The target is a Pseudomonas protein known simply as a cytoplasmic protein, and the sequence used here may be just one domain of it. The site spans a helix, neighbouring strands and loops, and the end of the chain. The binder is a nanobody of 120 residues. All structures and verdicts here come from prediction, and none rests on a measured affinity.

Target sequence: MQHFRVIVQLHRAYWCQFDIEHAAAEHALADVVRRFPEGEGYTLDIQRKTGERRLLESTPDGIRLLYAQGMFAKT

Starting nanobody: EVQLVESGGGLVQAGGSLRLSCAASGFTVSNNNLYWYRQAPGKEREWVAAIFGSDLALYADSVKGRFTISRDNSKNTVYLQMNSLKPEDTAVYYCNVDLELSDGFSEHYWGQGTQVTVSS

Predicted starting complex, target first:
């Protein structure tokens, strides 16, 4: 399953962002590109999830996951 | 100076093929996002295809399976191979790049367009 993050600017200012996690993620992404056209002032920054950063704690009972944060790279 | 120059348009019968070229200067096509748009008379400009710096290619539903976007970094050129052309593909085709400016925001740059006419 692919995971994309789309960051949308409108008229050179942050507008919105959203994630796409889907078996057909590329098809959904194509629909996004069509719906946010440059002619209406949109610019898209499309990123792909490359991994997670995790904070772990070592305890007497073993390793505990404290949090996980997705890592994204520009596609 | 950023510049995009489209070429390769022309008149072709339905079912035929054309390859459009977009020659870039002032930036490299590698690692940048480039787009093809088209505009038919009396209609709004519509997105056709995109190629991203990672070589991910995306297509509008109306052209998927018939059109292929690609690039040649050695020629600093992006292509649109158009197969199985239909009269509804008749339009001016524009190349576009999304470049990051020094202020951290992006700007689109356009070519002049190339006419594609598909006769029935």
């Amino acid at each position: 399953m692919q995971h994309f993050r789309v960051i949308v600017q409108l008229h050179r200012a942050y507008w919105c962002q959203f994630d796409i996690e889907h078996a057909a993620a590329e098809h959904a992404l194509a629909d996004v590109v069509r719906r946010f056209p440059e002619g209406e002032g949109y610019t898209l920054d499309i990123q792909r999830k490359t991994g997670e950063r995790r904070l772990l704690e070592s305890t007497p009972d073993g390793i505990r996951l404290l949090y996980a944060q997705g890592m994204f790279a520009k596609t | 100076e950023v510049q995009l120059v489209e070429s390769g348009g022309g008149l072709v019968q339905a079912g035929g093929s054309l390859r459009l070229s977009c020659a870039a200067s002032g930036f490299t096509v590698s690692n940048n996002n480039l787009y093809w748009y088209r505009q038919a008379p009396g209609k709004e400009r519509e997105w056709v295809a995109a190629i991203f710096g990672s070589d991910l290619a995306l297509y509008a539903d109306s052209v998927k399976g018939r059109f292929t976007i690609s690039r040649d970094n050695s020629k600093n050129t992006v292509y649109l191979q158009m197969n199985s052309l239909k009269p509804e593909d008749t339009a001016v085709y524009y190349c576009n790049v999304d470049l990051e400016l020094s202020d951290g925001f992006s700007e689109h740059y356009w070519g002049q367009g190339t006419q594609v006419t598909v006769s029935s």

Residues are numbered consecutively along each chain, with no antibody numbering scheme. At the start, the nanobody's CDR2 lies against the target's F4, E26, L29, A30, I46 and T75, while CDR3 meets Q9, R12, E38, Y42 and T43. Every mutation is in the nanobody, and each mutant is compared with the incumbent, the best design so far.

What happens with D98→E and D103→W, both in CDR3? The mutant is a poorer predicted binder, and the starting design stays. D98 rested against the target's T43, and D103 formed a salt bridge with its R12. Tryptophan cannot supply that charge, but the mutant's placement is too uncertain to read contacts from or to blame either mutation.

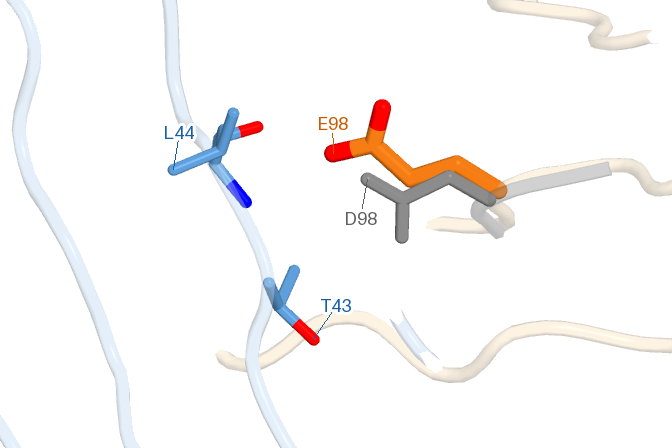
D98→E laid onto the earlier pose near T43 and L44, with the old side chain gray, the new one orange and target residues blue. Each close-up shows one of several predicted models, with close polar atoms joined by dashes; the text goes by what most predictions agree on, which may be fewer bonds.

How does S54→K in CDR2 fare? It is predicted to boost binding, and this mutant becomes the incumbent. Serine touched and hydrogen-bonded to the target's T75, whereas lysine pairs with it backbone to backbone. The nanobody's N33 also gains a hydrogen bond to the backbone of target L44. Since the lysine forms no salt bridge, the benefit may come from how the loop settles.

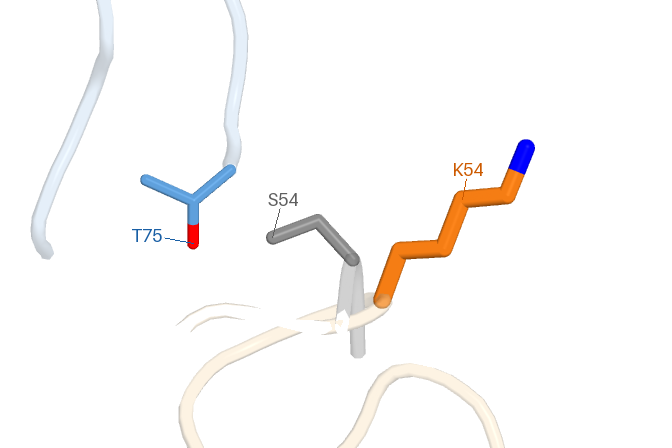
S54→K beside the target's T75.

What about Y35→L in CDR1 together with L56→I in CDR2? The pair is expected to hurt badly and is dropped. Y35 lay against the target's E38 and hydrogen-bonded to it, which leucine's side chain cannot do. L56 touched the target's E26, I46 and T75. No reliable pose emerges for the mutant, so the cause remains open.

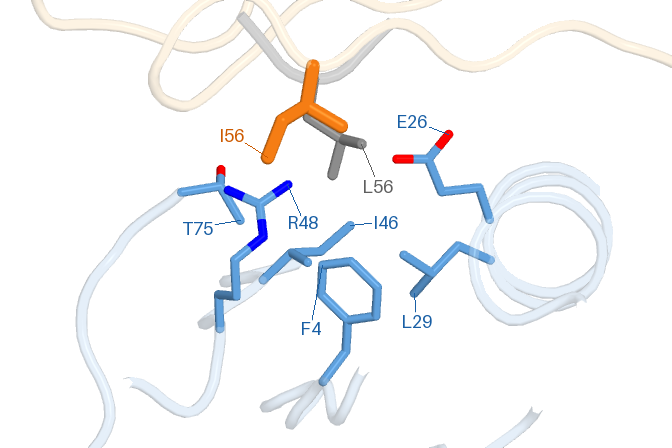
L56→I laid onto the earlier pose, among target residues including E26, I46 and T75.

What does L101→G do in CDR3? This mutant is inferior by the score and is not kept. Neither residue makes lasting contact with the target. Elsewhere, the nanobody's L56 gains target F4, but its framework Y37 loses a hydrogen bond to the backbone of E38. Glycine may loosen the loop, an indirect effect that the contacts cannot confirm.

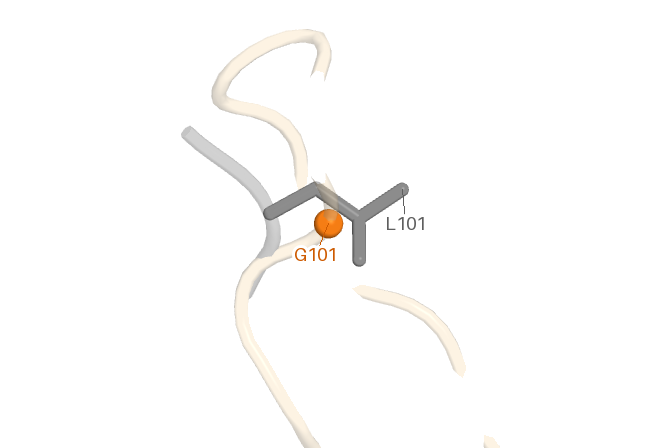
L101→G, with no target residue close enough to be drawn.

How do D98→S and F105→L work out in CDR3? Together they make a better predicted binder, and both are carried forward. D98 sat near the target's E38, acid against acid, while the neutral serine only grazes T43. F105 touched the target's R12, and leucine keeps that contact, reaches Q9 and adds a backbone hydrogen bond to R12. Less repulsion and a closer fit are both plausible reasons.

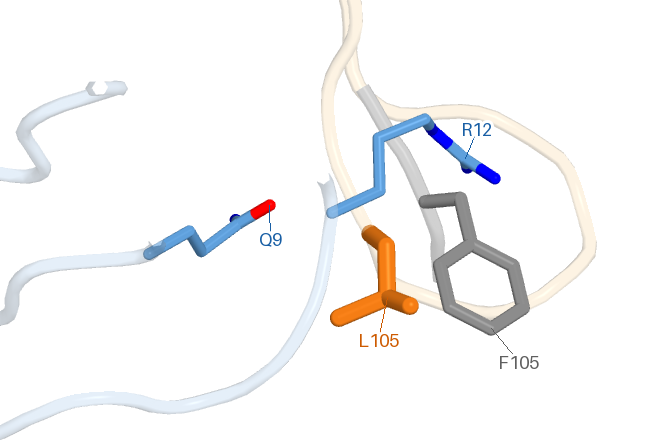
F105→L beside the target's Q9 and R12.

Does L56→M change the picture? It is predicted to diminish binding sharply, so leucine stays. Leucine touched the target's E26 and T75, and methionine gives up both for F4. The nanobody's L58 gains target A30, evidently without making up the difference. Being hydrophobic seems insufficient at position 56, where shape probably matters too.

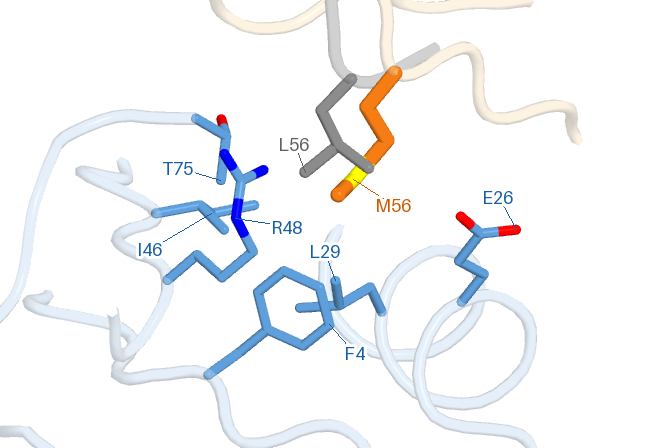
L56→M among target residues including F4, E26 and T75.

What follows from L56→V with S106→D in CDR3? The result is a much poorer predicted binder, and the incumbent stands. The shorter valine holds the target's E26 and gains F4, but loses T75. Aspartate preserves serine's backbone hydrogen bonds to target Q9 and R12, yet puts a negative charge near D45. Either the lost contact or the repulsion could be responsible.

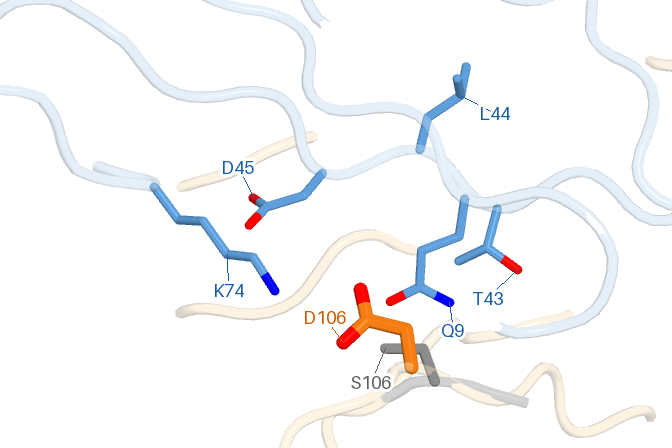
S106→D near the target's Q9, T43 and D45.

And G53→Y in CDR2 with H108→K in CDR3? This mutant is far inferior by the score and is set aside. Glycine only brushed the target's T75, while tyrosine leans on K74. Lysine retains histidine's contacts with target E38, Y42 and T43, adding G41 and a salt bridge to E38. These gains do not explain the result, though the nanobody's S106 loses its backbone bond to Q9, and tyrosine may strain a loop suited to glycine.

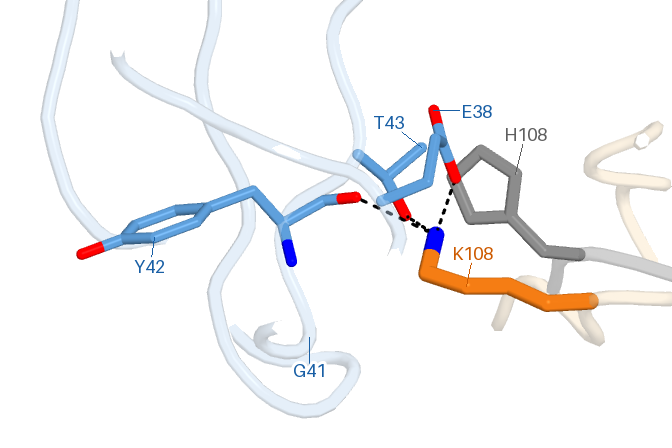
H108→K beside the target's E38, G41, Y42 and T43.

Where do F52→Y in CDR2 and L105→I in CDR3 lead? They are expected to hurt, and neither is kept. Tyrosine still meets the target's V33 and I46 but lacks phenylalanine's backbone bond to T75. Isoleucine touches target R12 but loses Q9 and the backbone bond to R12. The nanobody's D103 salt bridge and S106 backbone bond to R12 also go, suggesting that small changes can unsettle several neighbours.

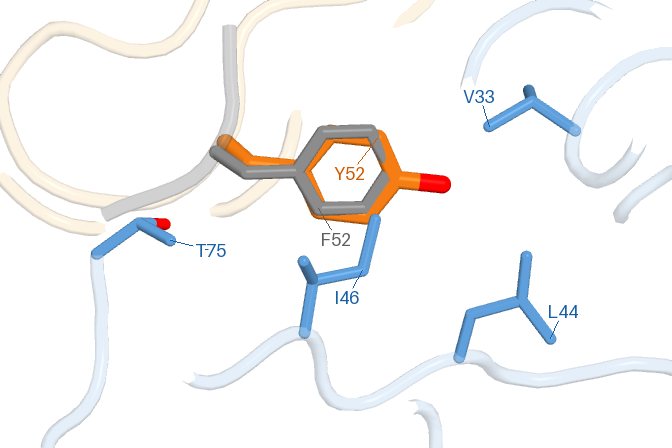
F52→Y among the target's V33, L44, I46 and T75.

What is the effect of Y35→I alone? It gives a poorer predicted binder, so tyrosine remains. In this incumbent Y35 only skims the target's L44, while isoleucine rests against E38, and the nanobody's F52, H108 and W110 each gain a contact. The contacts offer no explanation for the decline.

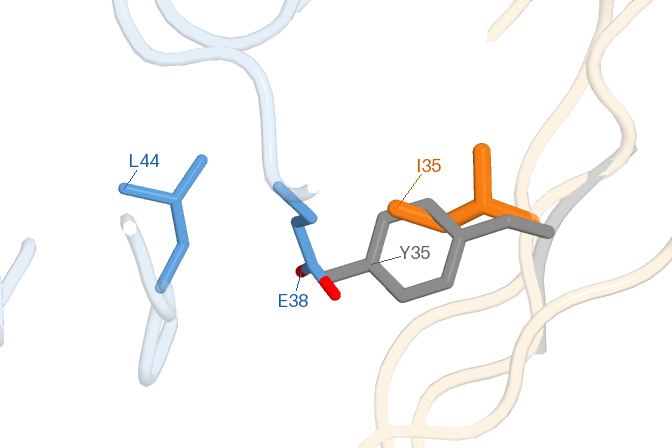
Y35→I near the target's E38 and L44.

How does CDR2 respond to D55→G? The mutant is superior by the score and takes over as incumbent. Aspartate hardly reached the target's T75, whereas glycine bonds to it backbone to backbone. The neighbouring K54 now lies against target K74 and T75, although F52 lets go of V33. Glycine's freedom to bend may help the loop fit around the end of the target chain.

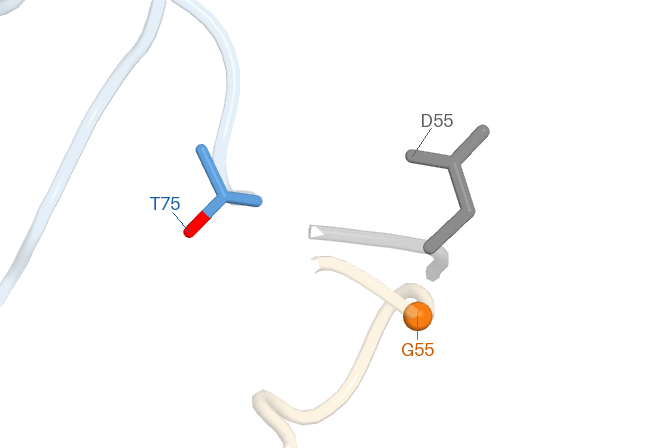
D55→G beside the target's T75.

What comes of L56→F with H108→S? The combination is predicted to boost binding, and both mutations are adopted. Leucine at this stage engaged only the target's T75. Phenylalanine keeps that contact and its backbone bond while spreading across F4, E26 and L29. Serine retains histidine's hydrogen bond to target E38 with less bulk, and the nanobody's G55 loses its bond to T75. The ring's wider coverage is an appealing explanation, but this mutant cannot separate the two mutations.

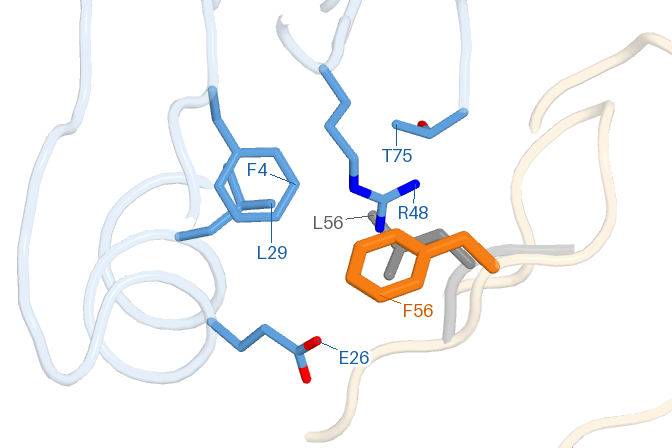
L56→F among target residues including F4, E26, L29 and T75.

What happens when Y35→H is tried? It is expected to hurt greatly and is discarded. Tyrosine now lies against the target's V33 and E38, and histidine hydrogen-bonds to E38 but loses V33. Although new bonds to E38 form nearby, the nanobody's Y37 loses its hold on target P37 and E38. With isoleucine also falling short, position 35 may need tyrosine's size to support this region.

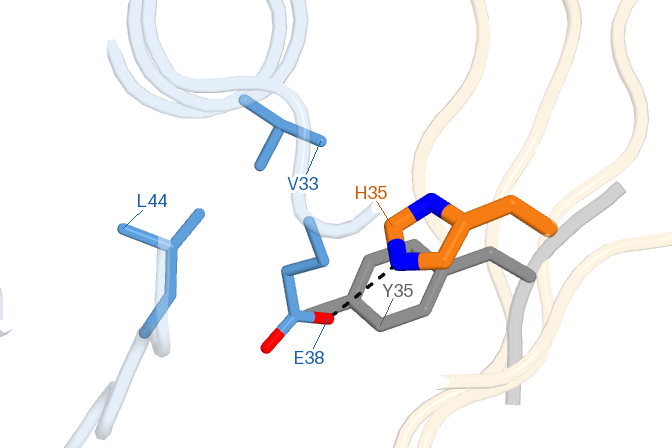
Y35→H near the target's V33, E38 and L44.

How does S106→E turn out? The mutant is a far poorer predicted binder, and serine stays. Both residues touch the target's T43 and make backbone hydrogen bonds to Q9 and R12, so the contacts do not account for the drop. Aspartate here sat near target D45, however, which suggests that an acid is unwelcome at this position.

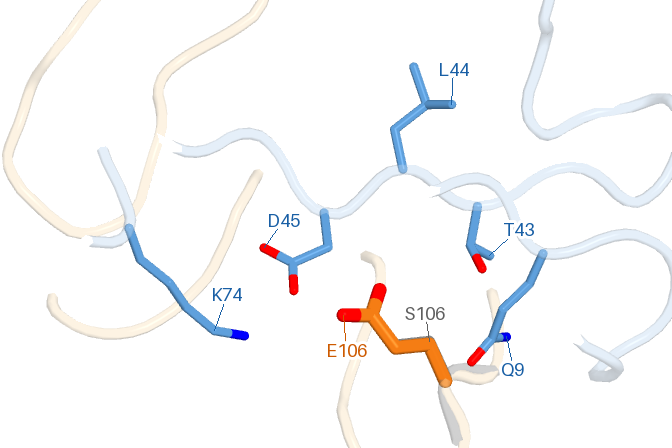
S106→E near the target's Q9, T43 and D45.

What do F56→Y and L58→N do in CDR2? They are predicted to diminish binding severely, and the incumbent holds. F56 covered the target's F4, E26, L29 and T75, while L58 covered L29 and A30. Both mutations bring polar groups to a largely hydrophobic patch, which may be the trouble, but the mutant cannot be placed with any confidence.

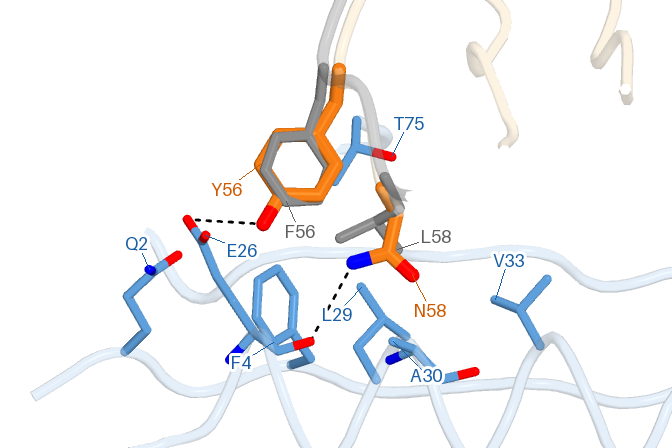
F56→Y and L58→N with target residues including F4, E26, L29, A30 and T75.

What about L58→V paired with S98→N? This mutant is markedly inferior by the score and is rejected. Valine reaches the target's A30 but falls short of L29, which leucine touched. Asparagine presses on target E38 and T43, where serine made only glancing contact. The nanobody's Y37 loses side-chain contact with P37 and E38, and S108 loses its bond to E38. A gap at position 58, crowding at 98, or both could be the cause.

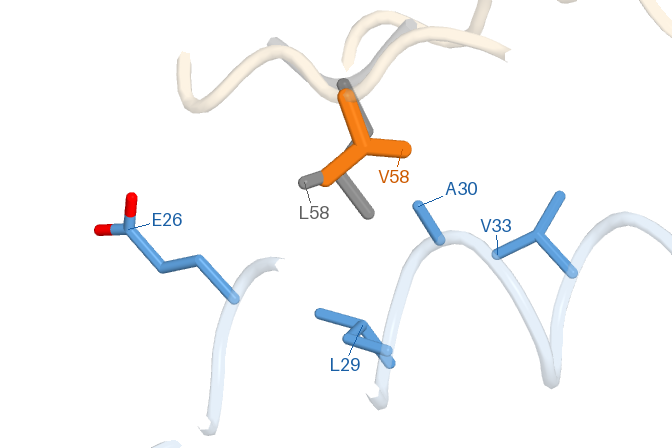
L58→V beside the target's E26, L29, A30 and V33.

What if K54→S and L105→F restore two starting residues? The change is expected to hurt and is not kept. Serine still touches and hydrogen-bonds to the target's T75, but without lysine's backbone pairing. Phenylalanine touches target R12 as leucine did. The nanobody's N33 loses its bond to L44 and S106 its bond to R12. This agrees with the earlier preference for K54, though it does not apportion the loss.

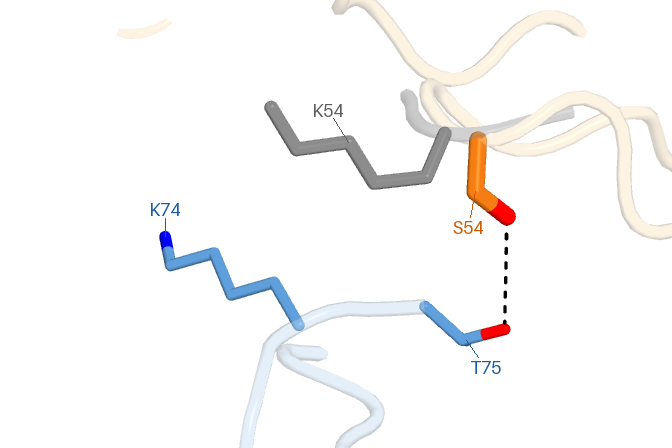
K54→S beside the target's K74 and T75.

How does F56→I compare? It makes a much poorer predicted binder, so phenylalanine stays. Isoleucine still touches the target's F4 and T75, but loses E26, L29 and the backbone bond to T75. As the only mutation, it supports the idea that a broad, flat ring fills this patch better than a compact, branched side chain.

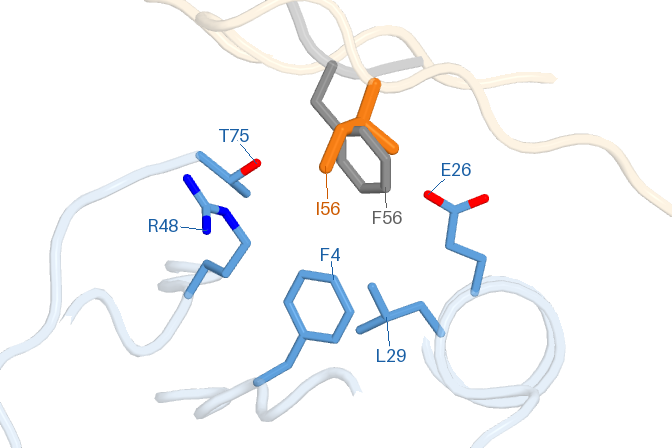
F56→I among target residues including F4, E26, L29 and T75.

And what does L58→F bring? It is predicted to diminish binding steeply, leaving the incumbent in place. The new ring touches the target's L29 and A30 just as leucine did, but the neighbouring F56 loses F4, E26 and L29. The extra bulk probably pushes F56 out of position.

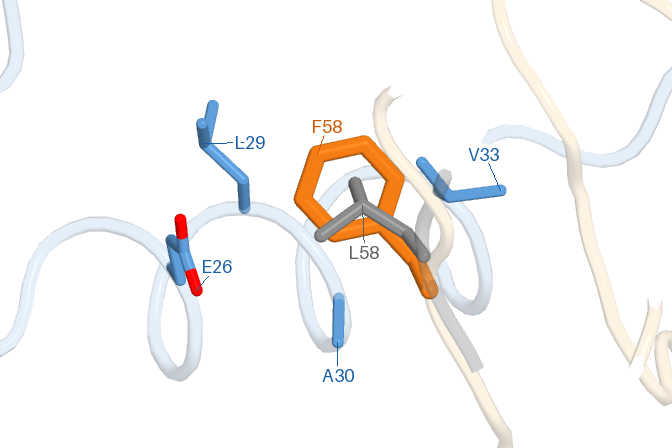
L58→F beside the target's E26, L29, A30 and V33.

The best design overall carries S54→K, D55→G, L56→F, D98→S, F105→L and H108→S. It is a far better predicted binder than the starting nanobody, and its interface is modelled with confidence.

Final nanobody: EVQLVESGGGLVQAGGSLRLSCAASGFTVSNNNLYWYRQAPGKEREWVAAIFGKGFALYADSVKGRFTISRDNSKNTVYLQMNSLKPEDTAVYYCNVSLELSDGLSESYWGQGTQVTVSS

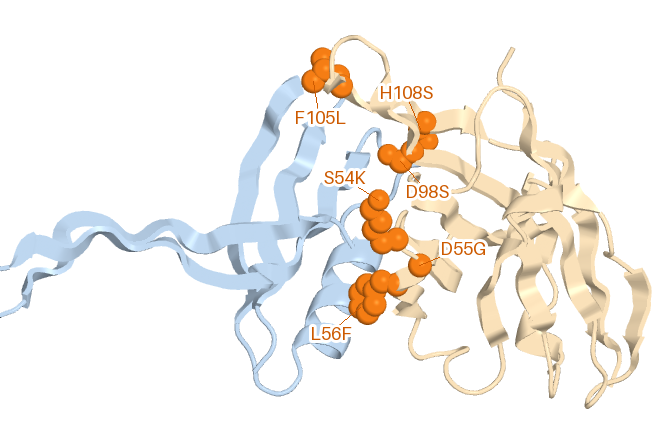
The whole final complex, with the target pale blue, the binder pale orange and side chains that differ from the start as orange spheres.

So what does this target want from a binder? The predictions favor hydrophobic cover for its helix and the adjoining surface. The nanobody's F56 spans target F4, E26 and L29, with L58 on L29 and A30, framework W47 on A30, V33 and R34, and F52 on I46. At the target's T75 they favor backbone pairing through K54 and F56, with a flexible glycine between them.

Around the target's E38, the favored design keeps Y35, Y37 and W110, with small, neutral serines at 98 and 108, though each serine arrived alongside another mutation. At the target's R12, it has two acids, D103 and E107, plus leucine at 105 and backbone bonds from S106.

The predictions argue against an acid at nanobody position 106, smaller residues in place of Y35, methionine or isoleucine at 56, a ring at 58 and glycine at 101. More tentatively, they disfavor polar groups at 56 and 58 and an acid at 98. Several mutants gain contacts yet are poorer predicted binders, so a new contact is best judged together with its effect on its neighbours.